The target was a beta-glucosidase from Flavobacteriaceae, possibly a single domain of it.

Target sequence: MSYTDYQYSNLKIKSKIDINDERFSVSLKVKNIGDMDGTEIVQLYMSPIDKASTQKPIQLKGFERVELKTGEEKILTFNVSPEQFVQYKNNKWIVESGKYQLKIGASSTDIRLEGVIELKGKDVILENGRDVFFTMNKTK

Starting minibinder: HRRRRYRVIVKRRPVDGGIVLQTVYFTDDKGKFPIVEFFVPASYSRDDIEELVKIVLGADEVDIDFRN

This is the structural model for those sequences.
């Protein structure tokens, strides 16, 4: 776990994304504001904003390990695919257009930044063979 | 709290063409509702899943009861 304190700031995201784009960027700054060197595991979560869907858990969509010396700061960029917004509905894996809440934090209960994006376009039904839905680290 | 026991439910869901995906979600020992959900390939082991659960919970150690 983290033994020092980190400050998250400068969230940069586009407010509107074409649902058919291959990827888009989510970036932020992370600074070690404590008195010890350490590693922060920065996590990206997502949930749809709307609709009839309620009581759904948030979904982990990626994480990055960031090593920071005391006082050091780094820019962190998540390269996100609209396909990662997939939900299982009516026996289908579907990416729905609409608004989504993005949450970035040190754990599922320690959210530091939030943003809203809108996926624009027609809903997309994902085909077979998808095996990476949640982490951007696995796409390297 | 000091209760660190979690119930992790892993469901295998077929996708057309015979591909199997693991839907992972967990609750605390009170079992009220899922806290977090993530999807991983069927190749992920219990150890891989446990590592992700630790990250999501912000914990160095967790007490996990795996269920199907």
């Amino acid at each position: 776990m983290s033994y020092t304190d980190y400050q998250y700031s400068n969230l940069k995201i586009k407010s509107k994304i074409d649902i058919n784009d291959e990827r888009f960027s989510v970036s932020l700054k992370v600074k070690n504001i404590g008195d010890m060197d350490g590693t922060e595991i920065v996590q990206l979560y997502m949930s749809p904003i709307d609709k009839a869907s309620t009581q759904k858990p948030i979904q982990l969509k990626g994480f990055e390990r960031v090593e920071l010396k005391t006082g050091e700061e780094k820019i962190l960029t998540f390269n996100v695919s609209p396909e990662q917004f997939v939900q299982y509905k009516n026996n289908k894996w579907i990416v729905e257009s609409g608004k989504y809440q993005l949450k970035i934090g040190a754990s599922s209960t320690d959210i530091r930044l939030e943003g809203v994006i809108e996926l624009k376009g027609k809903d997309v039904i994902l085909e077979n063979g998808r095996d990476v839905f949640f982490t951007m680290n696995k796409t390297k | 709290h000091r209760r660190r026991r979690y119930r992790v439910i892993v469901k295998r869901r077929p996708v057309d063409g015979g591909i199997v995906l693991q839907t992972v979600y967990f609750t605390d020992d009170k079992g009220k509702f899922p806290i977090v959900e993530f999807f991983v390939p069927a190749s992920y082991s219990r150890d891989d899943i446990e590592e992700l659960v630790k990250i999501v919970l912000g914990a160095d150690e967790v007490d996990i009861d795996f269920r199907n």

Nothing was measured in a lab: every structure was computed, and every effect was judged from the predicted interface.

## Mutant 1

Taken together, V to L at binder position 36 and I to Y at position 55 appeared to strongly disfavor predicted binding. In the starting design, V36 had packed against target I58, while the helix residue I55 lay against target I41, Q43 and F63. The mutant had no reliable pose, perhaps because larger side chains crowded these sites. The starting design remained the incumbent.

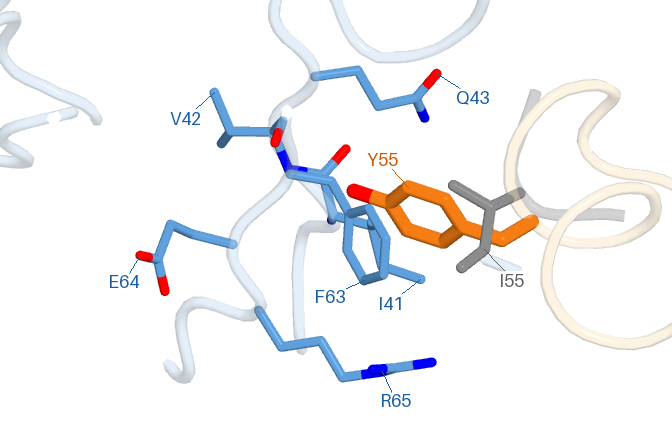
I to Y at position 55, overlaid on the earlier pose near target I41, Q43 and F63, with the old side chain gray, the new one orange and target residues blue. Each close-up shows one of several predicted models, with close polar atoms joined by dashes; the text follows the consensus of the predictions, so the two can differ.

## Mutant 2

What V to Y at position 15 and L to I at position 57 did was boost predicted binding. On the binder's first strand, V15 had touched only target W93, whereas Y15 also reached L126, G129 and V132. Position 57 grazed target S107 before and after. The ring's broader packing plausibly helped, though neither change was isolated. This mutant became the incumbent.

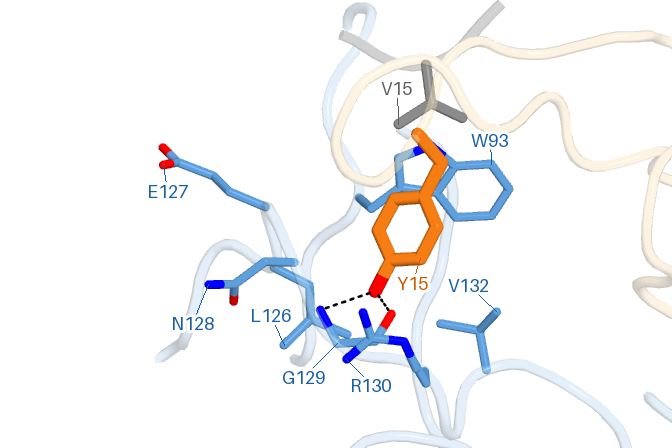
V to Y at position 15, with target W93, L126, G129 and V132.

## Mutant 3

Changes: F to Y at position 38 and P to I at position 41. Predicted hold on the target: much looser. On the binder's third strand, F38 had rested on target L60 and P41 on target F133. The mutant could not be placed with confidence; a hydroxyl beside leucine or the loss of proline's rigidity might have been responsible.

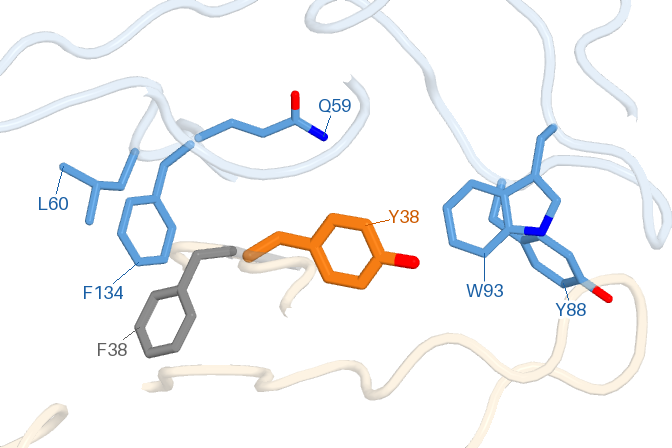
F to Y at position 38, overlaid on the earlier pose near target Q59 and L60.

## Mutant 4

As a pair, G to S at position 17 and Y to H at position 44 appeared to weaken predicted binding greatly. Both sat in binder loops, where G17 had only brushed target E127 and Y44 had made no lasting contact. These sparse contacts did not explain why the mutant lacked a dependable pose.

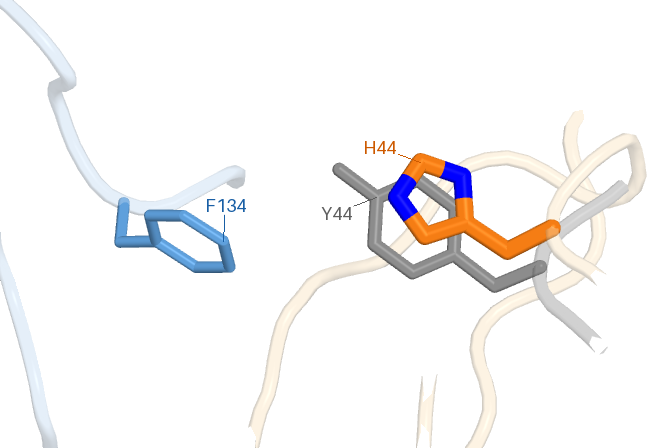
Y to H at position 44, overlaid on the earlier pose near target F134.

## Mutant 5

What R to M at position 13 and L to A at position 52 did was sharply reduce modelled binding. Binder R13, on the first strand, had lain against target Y88 and W93, and L52, on the helix, against target F63 and F134. No convincing complex emerged. Alanine was possibly too short to cover the two phenylalanines.

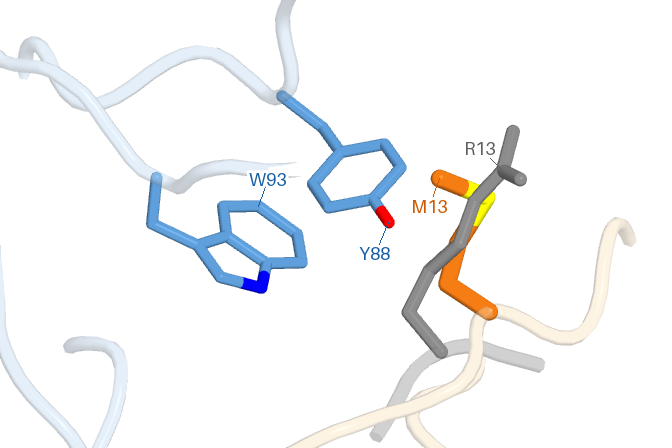
R to M at position 13, with target Y88 and W93.

## Mutant 6

Changes: G to R at position 18, I to V at position 19 and V to A at position 56. Predicted hold: about the same. On the binder's second strand, R18 newly met target G129, and V19 met target W93, G129 and F133. Binder A56 kept the backbone hydrogen bonds to target S108 and added one to Y45. However, the pose shifted and binder R13 left target Y88 and W93, so gains and losses may have cancelled. The incumbent stayed.

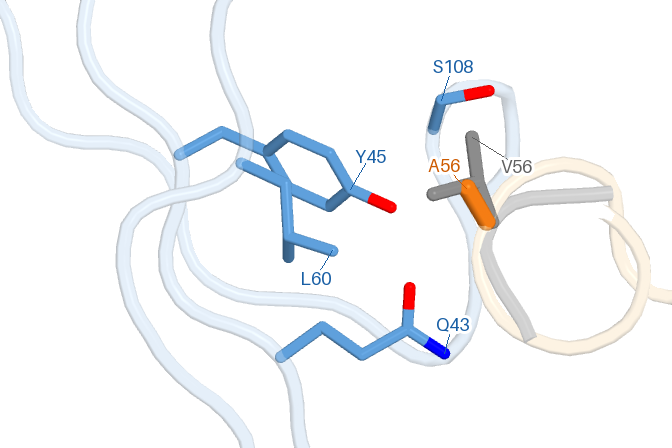
V to A at position 56, with target Y45, L60 and S108.

## Mutant 7

Taken together, I to N at position 57 and G to M at position 58 appeared to disfavor predicted binding. At the end of the binder's helix, N57 lost a light touch on target S107, while M58 exchanged glycine's faint contacts with target M1 and S107 for packing on I41. The binder shifted, and its R13 and P14 lost contact with target W93, which may have outweighed the new packing.

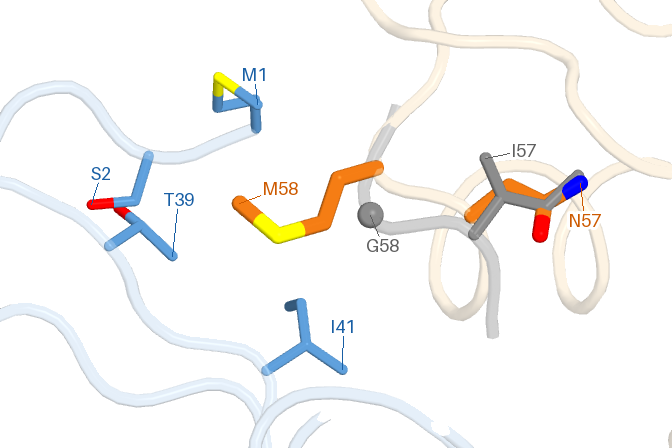
I to N at position 57 and G to M at position 58 near target M1 and I41, with the old binder overlaid on the new pose.

## Mutant 8

What F to W at position 38 and V to P at position 40 did was cut predicted binding severely. Binder F38 had contacted target L60, and V40 had skimmed target F133 and F134. The mutant's placement was uncertain. Proline lacks a backbone NH and could have disrupted the third strand, or tryptophan could have been too bulky.

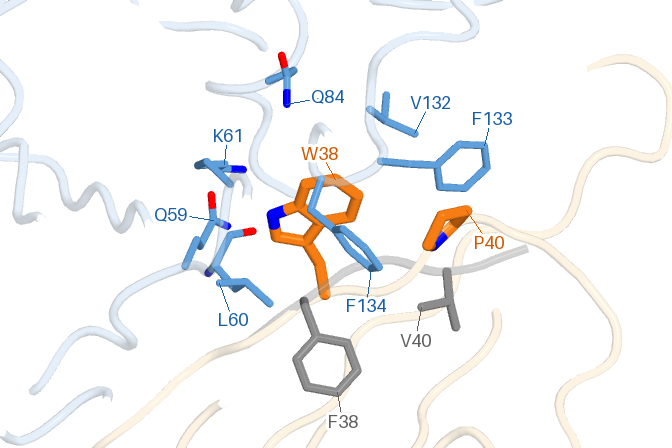
F to W at position 38 and V to P at position 40, overlaid on the earlier pose near target L60, F133 and F134.

## Mutant 9

Changes: F to M at position 39 and V to Y at position 56. Expected hold: far looser. Binder F39 had nestled among target Q59, V86, W93 and F133, while V56 had bonded through its backbone to target S108. No reliable pose remained. Methionine gave up an aromatic face, and tyrosine may have obstructed the close approach that backbone hydrogen bonds require.

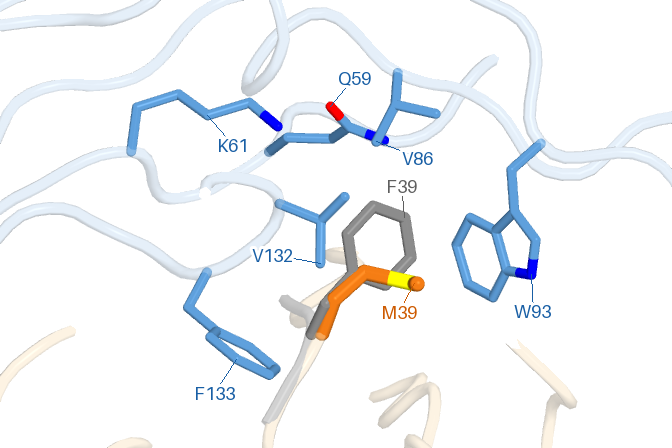
F to M at position 39, overlaid on the earlier pose near target Q59, V86, W93 and F133.

## Mutant 10

In combination, L to M at position 21, P to I at position 41 and G to M at position 58 appeared to strongly disfavor computed binding. On the binder's second strand, M21 kept target W93 and F133 but lost V132. Binder I41 lost proline's contact with target F133, while M58 reached target A106. Thinner packing around V132 and F133 was a plausible cause.

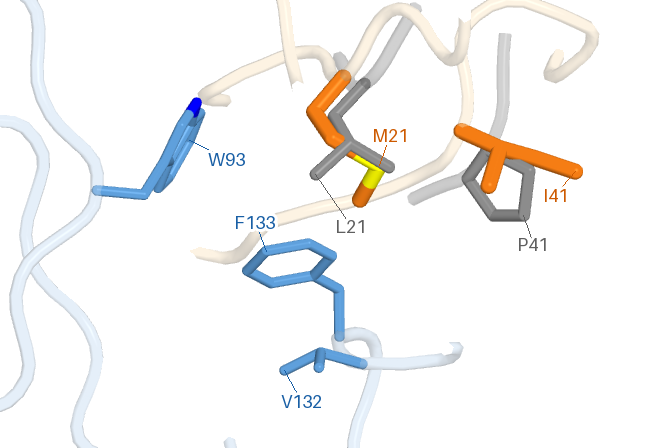
L to M at position 21 and P to I at position 41, with target W93, V132 and F133.

## Mutant 11

What R to D at position 13, E to N at position 37 and D to E at position 60 did was reduce predicted binding. The shorter binder D13 kept target W93 but lost Y88. Binder N37 preserved glutamate's contacts, including backbone pairing with target I58 and L60 and a hydrogen bond to Q59. Loop position 60 grazed target Y3 instead of M1. Binder Y15 also lost target L126, and F39 lost target Q59, suggesting an accumulation of small packing losses.

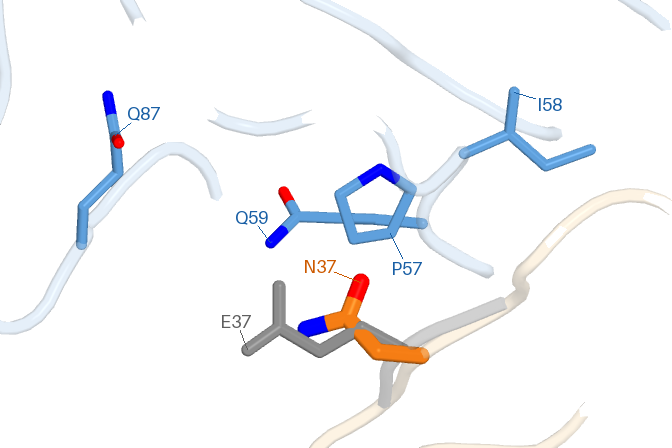
E to N at position 37, with target P57, I58 and Q59.

## Mutant 12

Changes: R to M at position 13 and E to R at position 37. Modelled hold: much looser. With no trustworthy pose, the new contacts were unknown. Methionine removed a positive charge from beside the rings of target Y88 and W93, while arginine reversed the charge and added length beside target Q59. Either could have hurt.

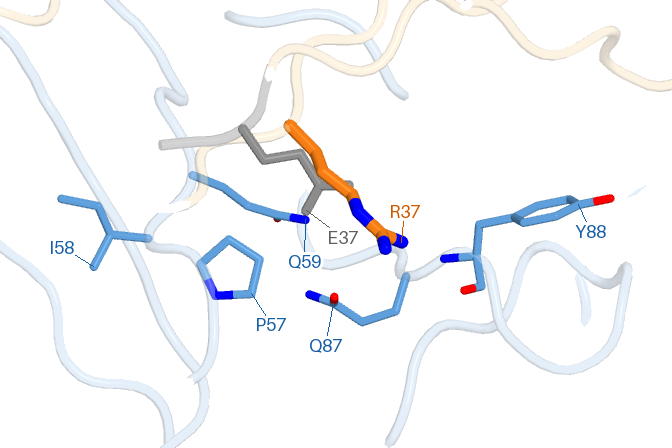
E to R at position 37, overlaid on the earlier pose near target P57, I58 and Q59.

## Mutant 13

Taken together, L to Y at position 21 and P to Y at position 41 appeared to disfavor predicted binding heavily. Both original binder residues had leaned on target F133, with L21 also covering W93 and V132. The mutant found no clear placement, possibly because two added rings overfilled one patch.

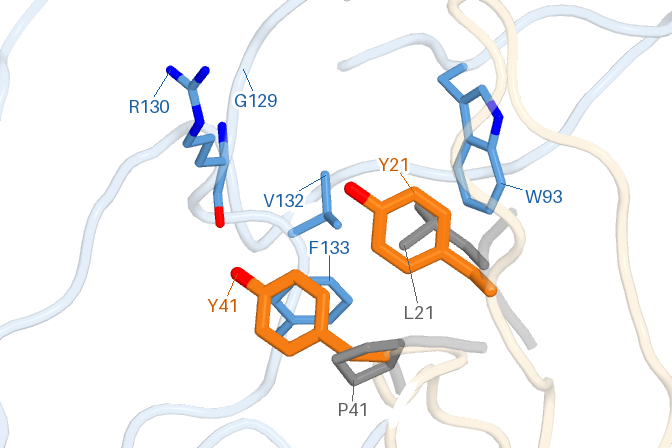
L to Y at position 21 and P to Y at position 41, overlaid on the earlier pose near target W93, V132 and F133.

## Mutant 14

What P to M at position 41 and L to W at position 52 did was greatly reduce expected binding. Binder P41 had fitted against target F133, and L52 against target F63 and F134. The mutant gave no credible pose. Both replacements were hydrophobic, which suggested that shape mattered as well as oiliness.

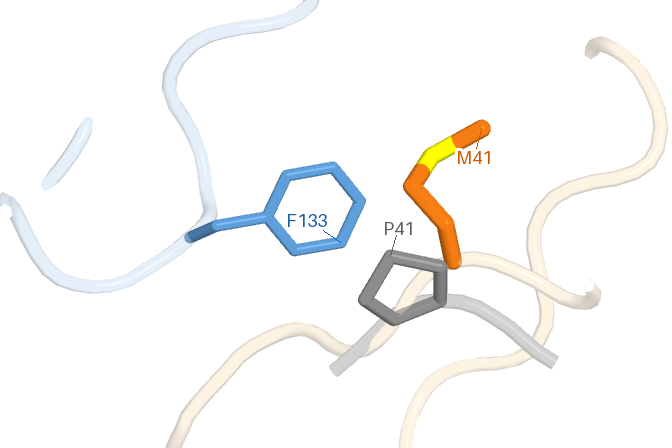
P to M at position 41, overlaid on the earlier pose near target F133.

## Mutant 15

Changes: E to A at position 37 and I to H at position 57. Predicted hold: far looser. The pose was unresolved. Alanine's side chain could not hydrogen-bond to target Q59 and offered less surface to P57, a possible cost. Binder I57 had scarcely met target S107, but histidine's part could not be excluded.

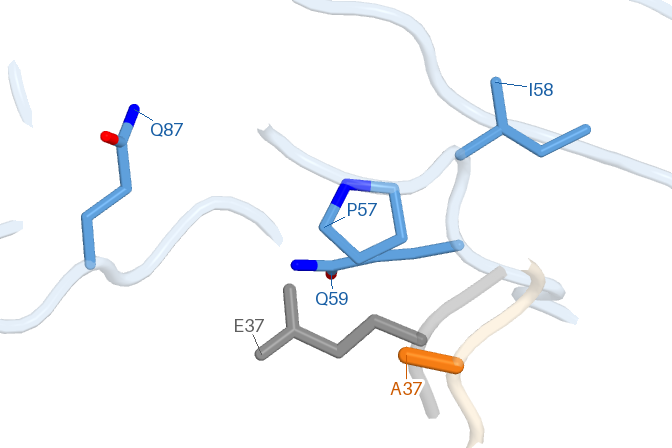
E to A at position 37, with target P57, I58 and Q59.

## Mutant 16

As a pair, E to Q at position 37 and I to T at position 55 appeared to strongly disfavor modelled binding. No dependable complex was found. Glutamine kept roughly glutamate's shape without its charge, while the smaller, polar threonine was probably a poorer partner than isoleucine for target I41 and F63.

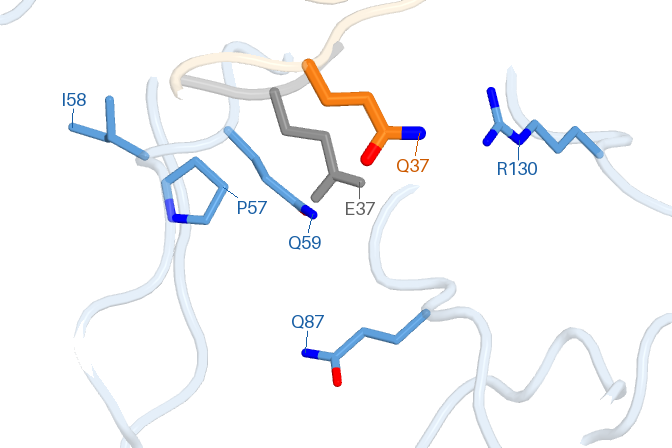
E to Q at position 37, with target P57, I58 and Q59.

## Mutant 17

What D to P at position 16 and V to A at position 56 did was boost predicted binding. In a binder loop, D16 had touched only target N128, whereas P16 also packed against W93, L126 and E127. Binder A56 retained the backbone bonds to target S108, and binder E51 gained a salt bridge with target R65, though F39 lost target Q59. Proline may have stiffened the loop while adding nonpolar surface, but it was not tested alone. This mutant became the incumbent.

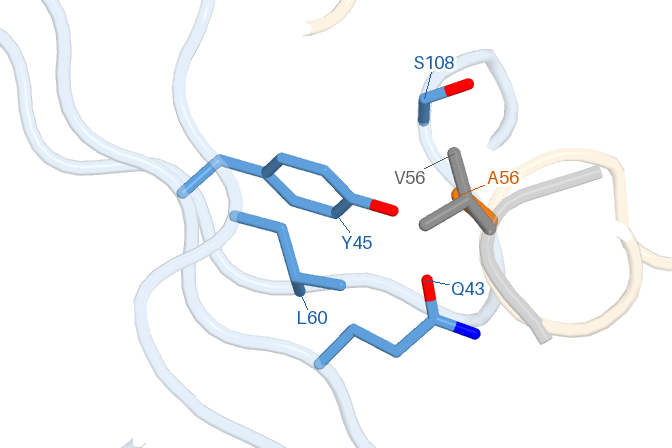
V to A at position 56, with target Q43, Y45, L60 and S108.

## Mutant 18

Changes: R to M at position 13 and A to L at position 56. Computed hold: much looser. Binder M13 lost arginine's contacts with target Y88 and W93. Binder L56 packed against target L60 and F63 but gave up the backbone bonds to S108. The pose shifted, breaking the salt bridge to target R65 and binder I55's hydrogen bond to target Q43. Leucine's bulk may have displaced the helix.

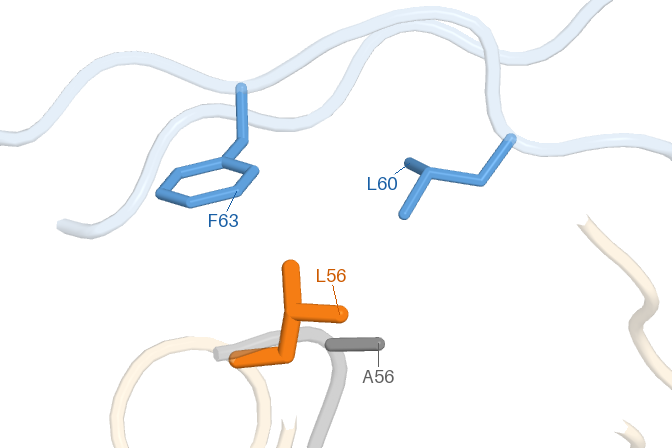
A to L at position 56 near target L60 and F63, with the old binder overlaid on the new pose.

## Mutant 19

Taken together, P to E at position 34, F to Y at position 39 and G to N at position 58 appeared to favor predicted binding. Binder E34 and Y39 kept their predecessors' packing on target T109 and W93, respectively, and N58 brushed target M1 as well as S107. Binder F26 gained target T109, while V36 lost target I58. These modest differences did not clearly explain the improvement. This mutant became the incumbent.

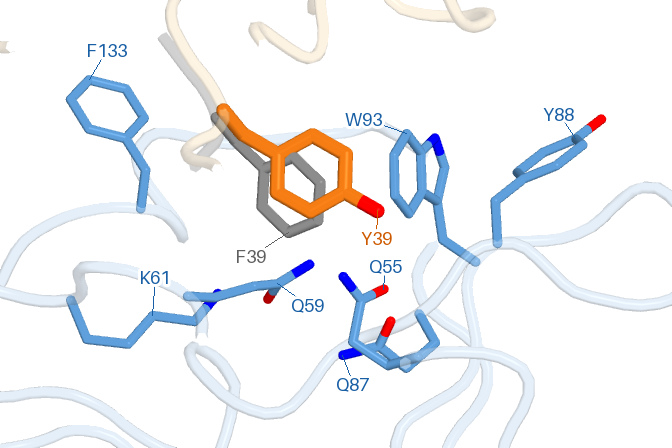
F to Y at position 39, with target Q59, Y88, W93 and F133.

## The final design

Mutant 19 was the best overall, with a confidently modelled interface and far better predicted binding than the start. It carried Y15 and I57 from mutant 2, P16 and A56 from mutant 17, and its own E34, Y39 and N58.

Final sequence: HRRRRYRVIVKRRPYPGGIVLQTVYFTDDKGKFEIVEFYVPASYSRDDIEELVKIAINADEVDIDFRN

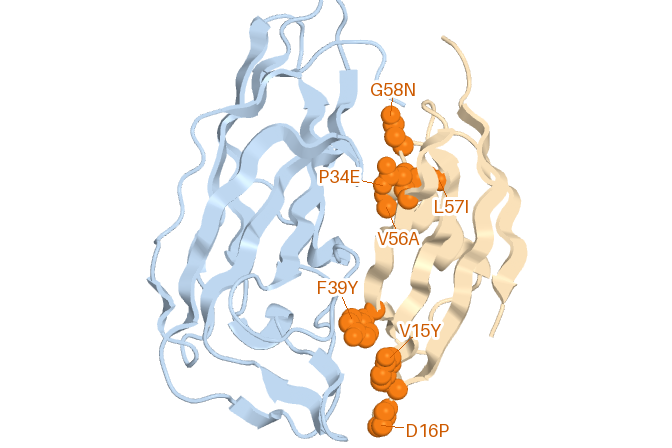
The whole final complex, with the target pale blue, the binder pale orange and side chains that differ from the start as orange spheres.

## What the target wanted

Because changes always came in groups, preferences at single positions remained inferences. The predictions favored a binder strand paired with the backbone of target I58 and L60, with glutamate at position 37 hydrogen-bonding to target Q59. Around target Y88 and W93 they favored rings: tyrosine at binder position 15, proline at 16 and an aromatic residue at 39. Proline at 41 suited target F133.

On the binder's helix, the predictions favored the aliphatic L52 and I55 against target F63, with I55 also covering I41 and Q43. Position 56 did best with alanine or valine, both of which let its backbone bond to target S108.

The predictions disfavored mutants with leucine or tyrosine at binder position 56, methionine at 58 or proline at 40, and all those that replaced binder R13, L21, E37, F38, P41, L52 or I55. They generally favored extending the packing near target W93 while preserving the backbone hydrogen bonds and avoiding extra bulk against target F63 and F133.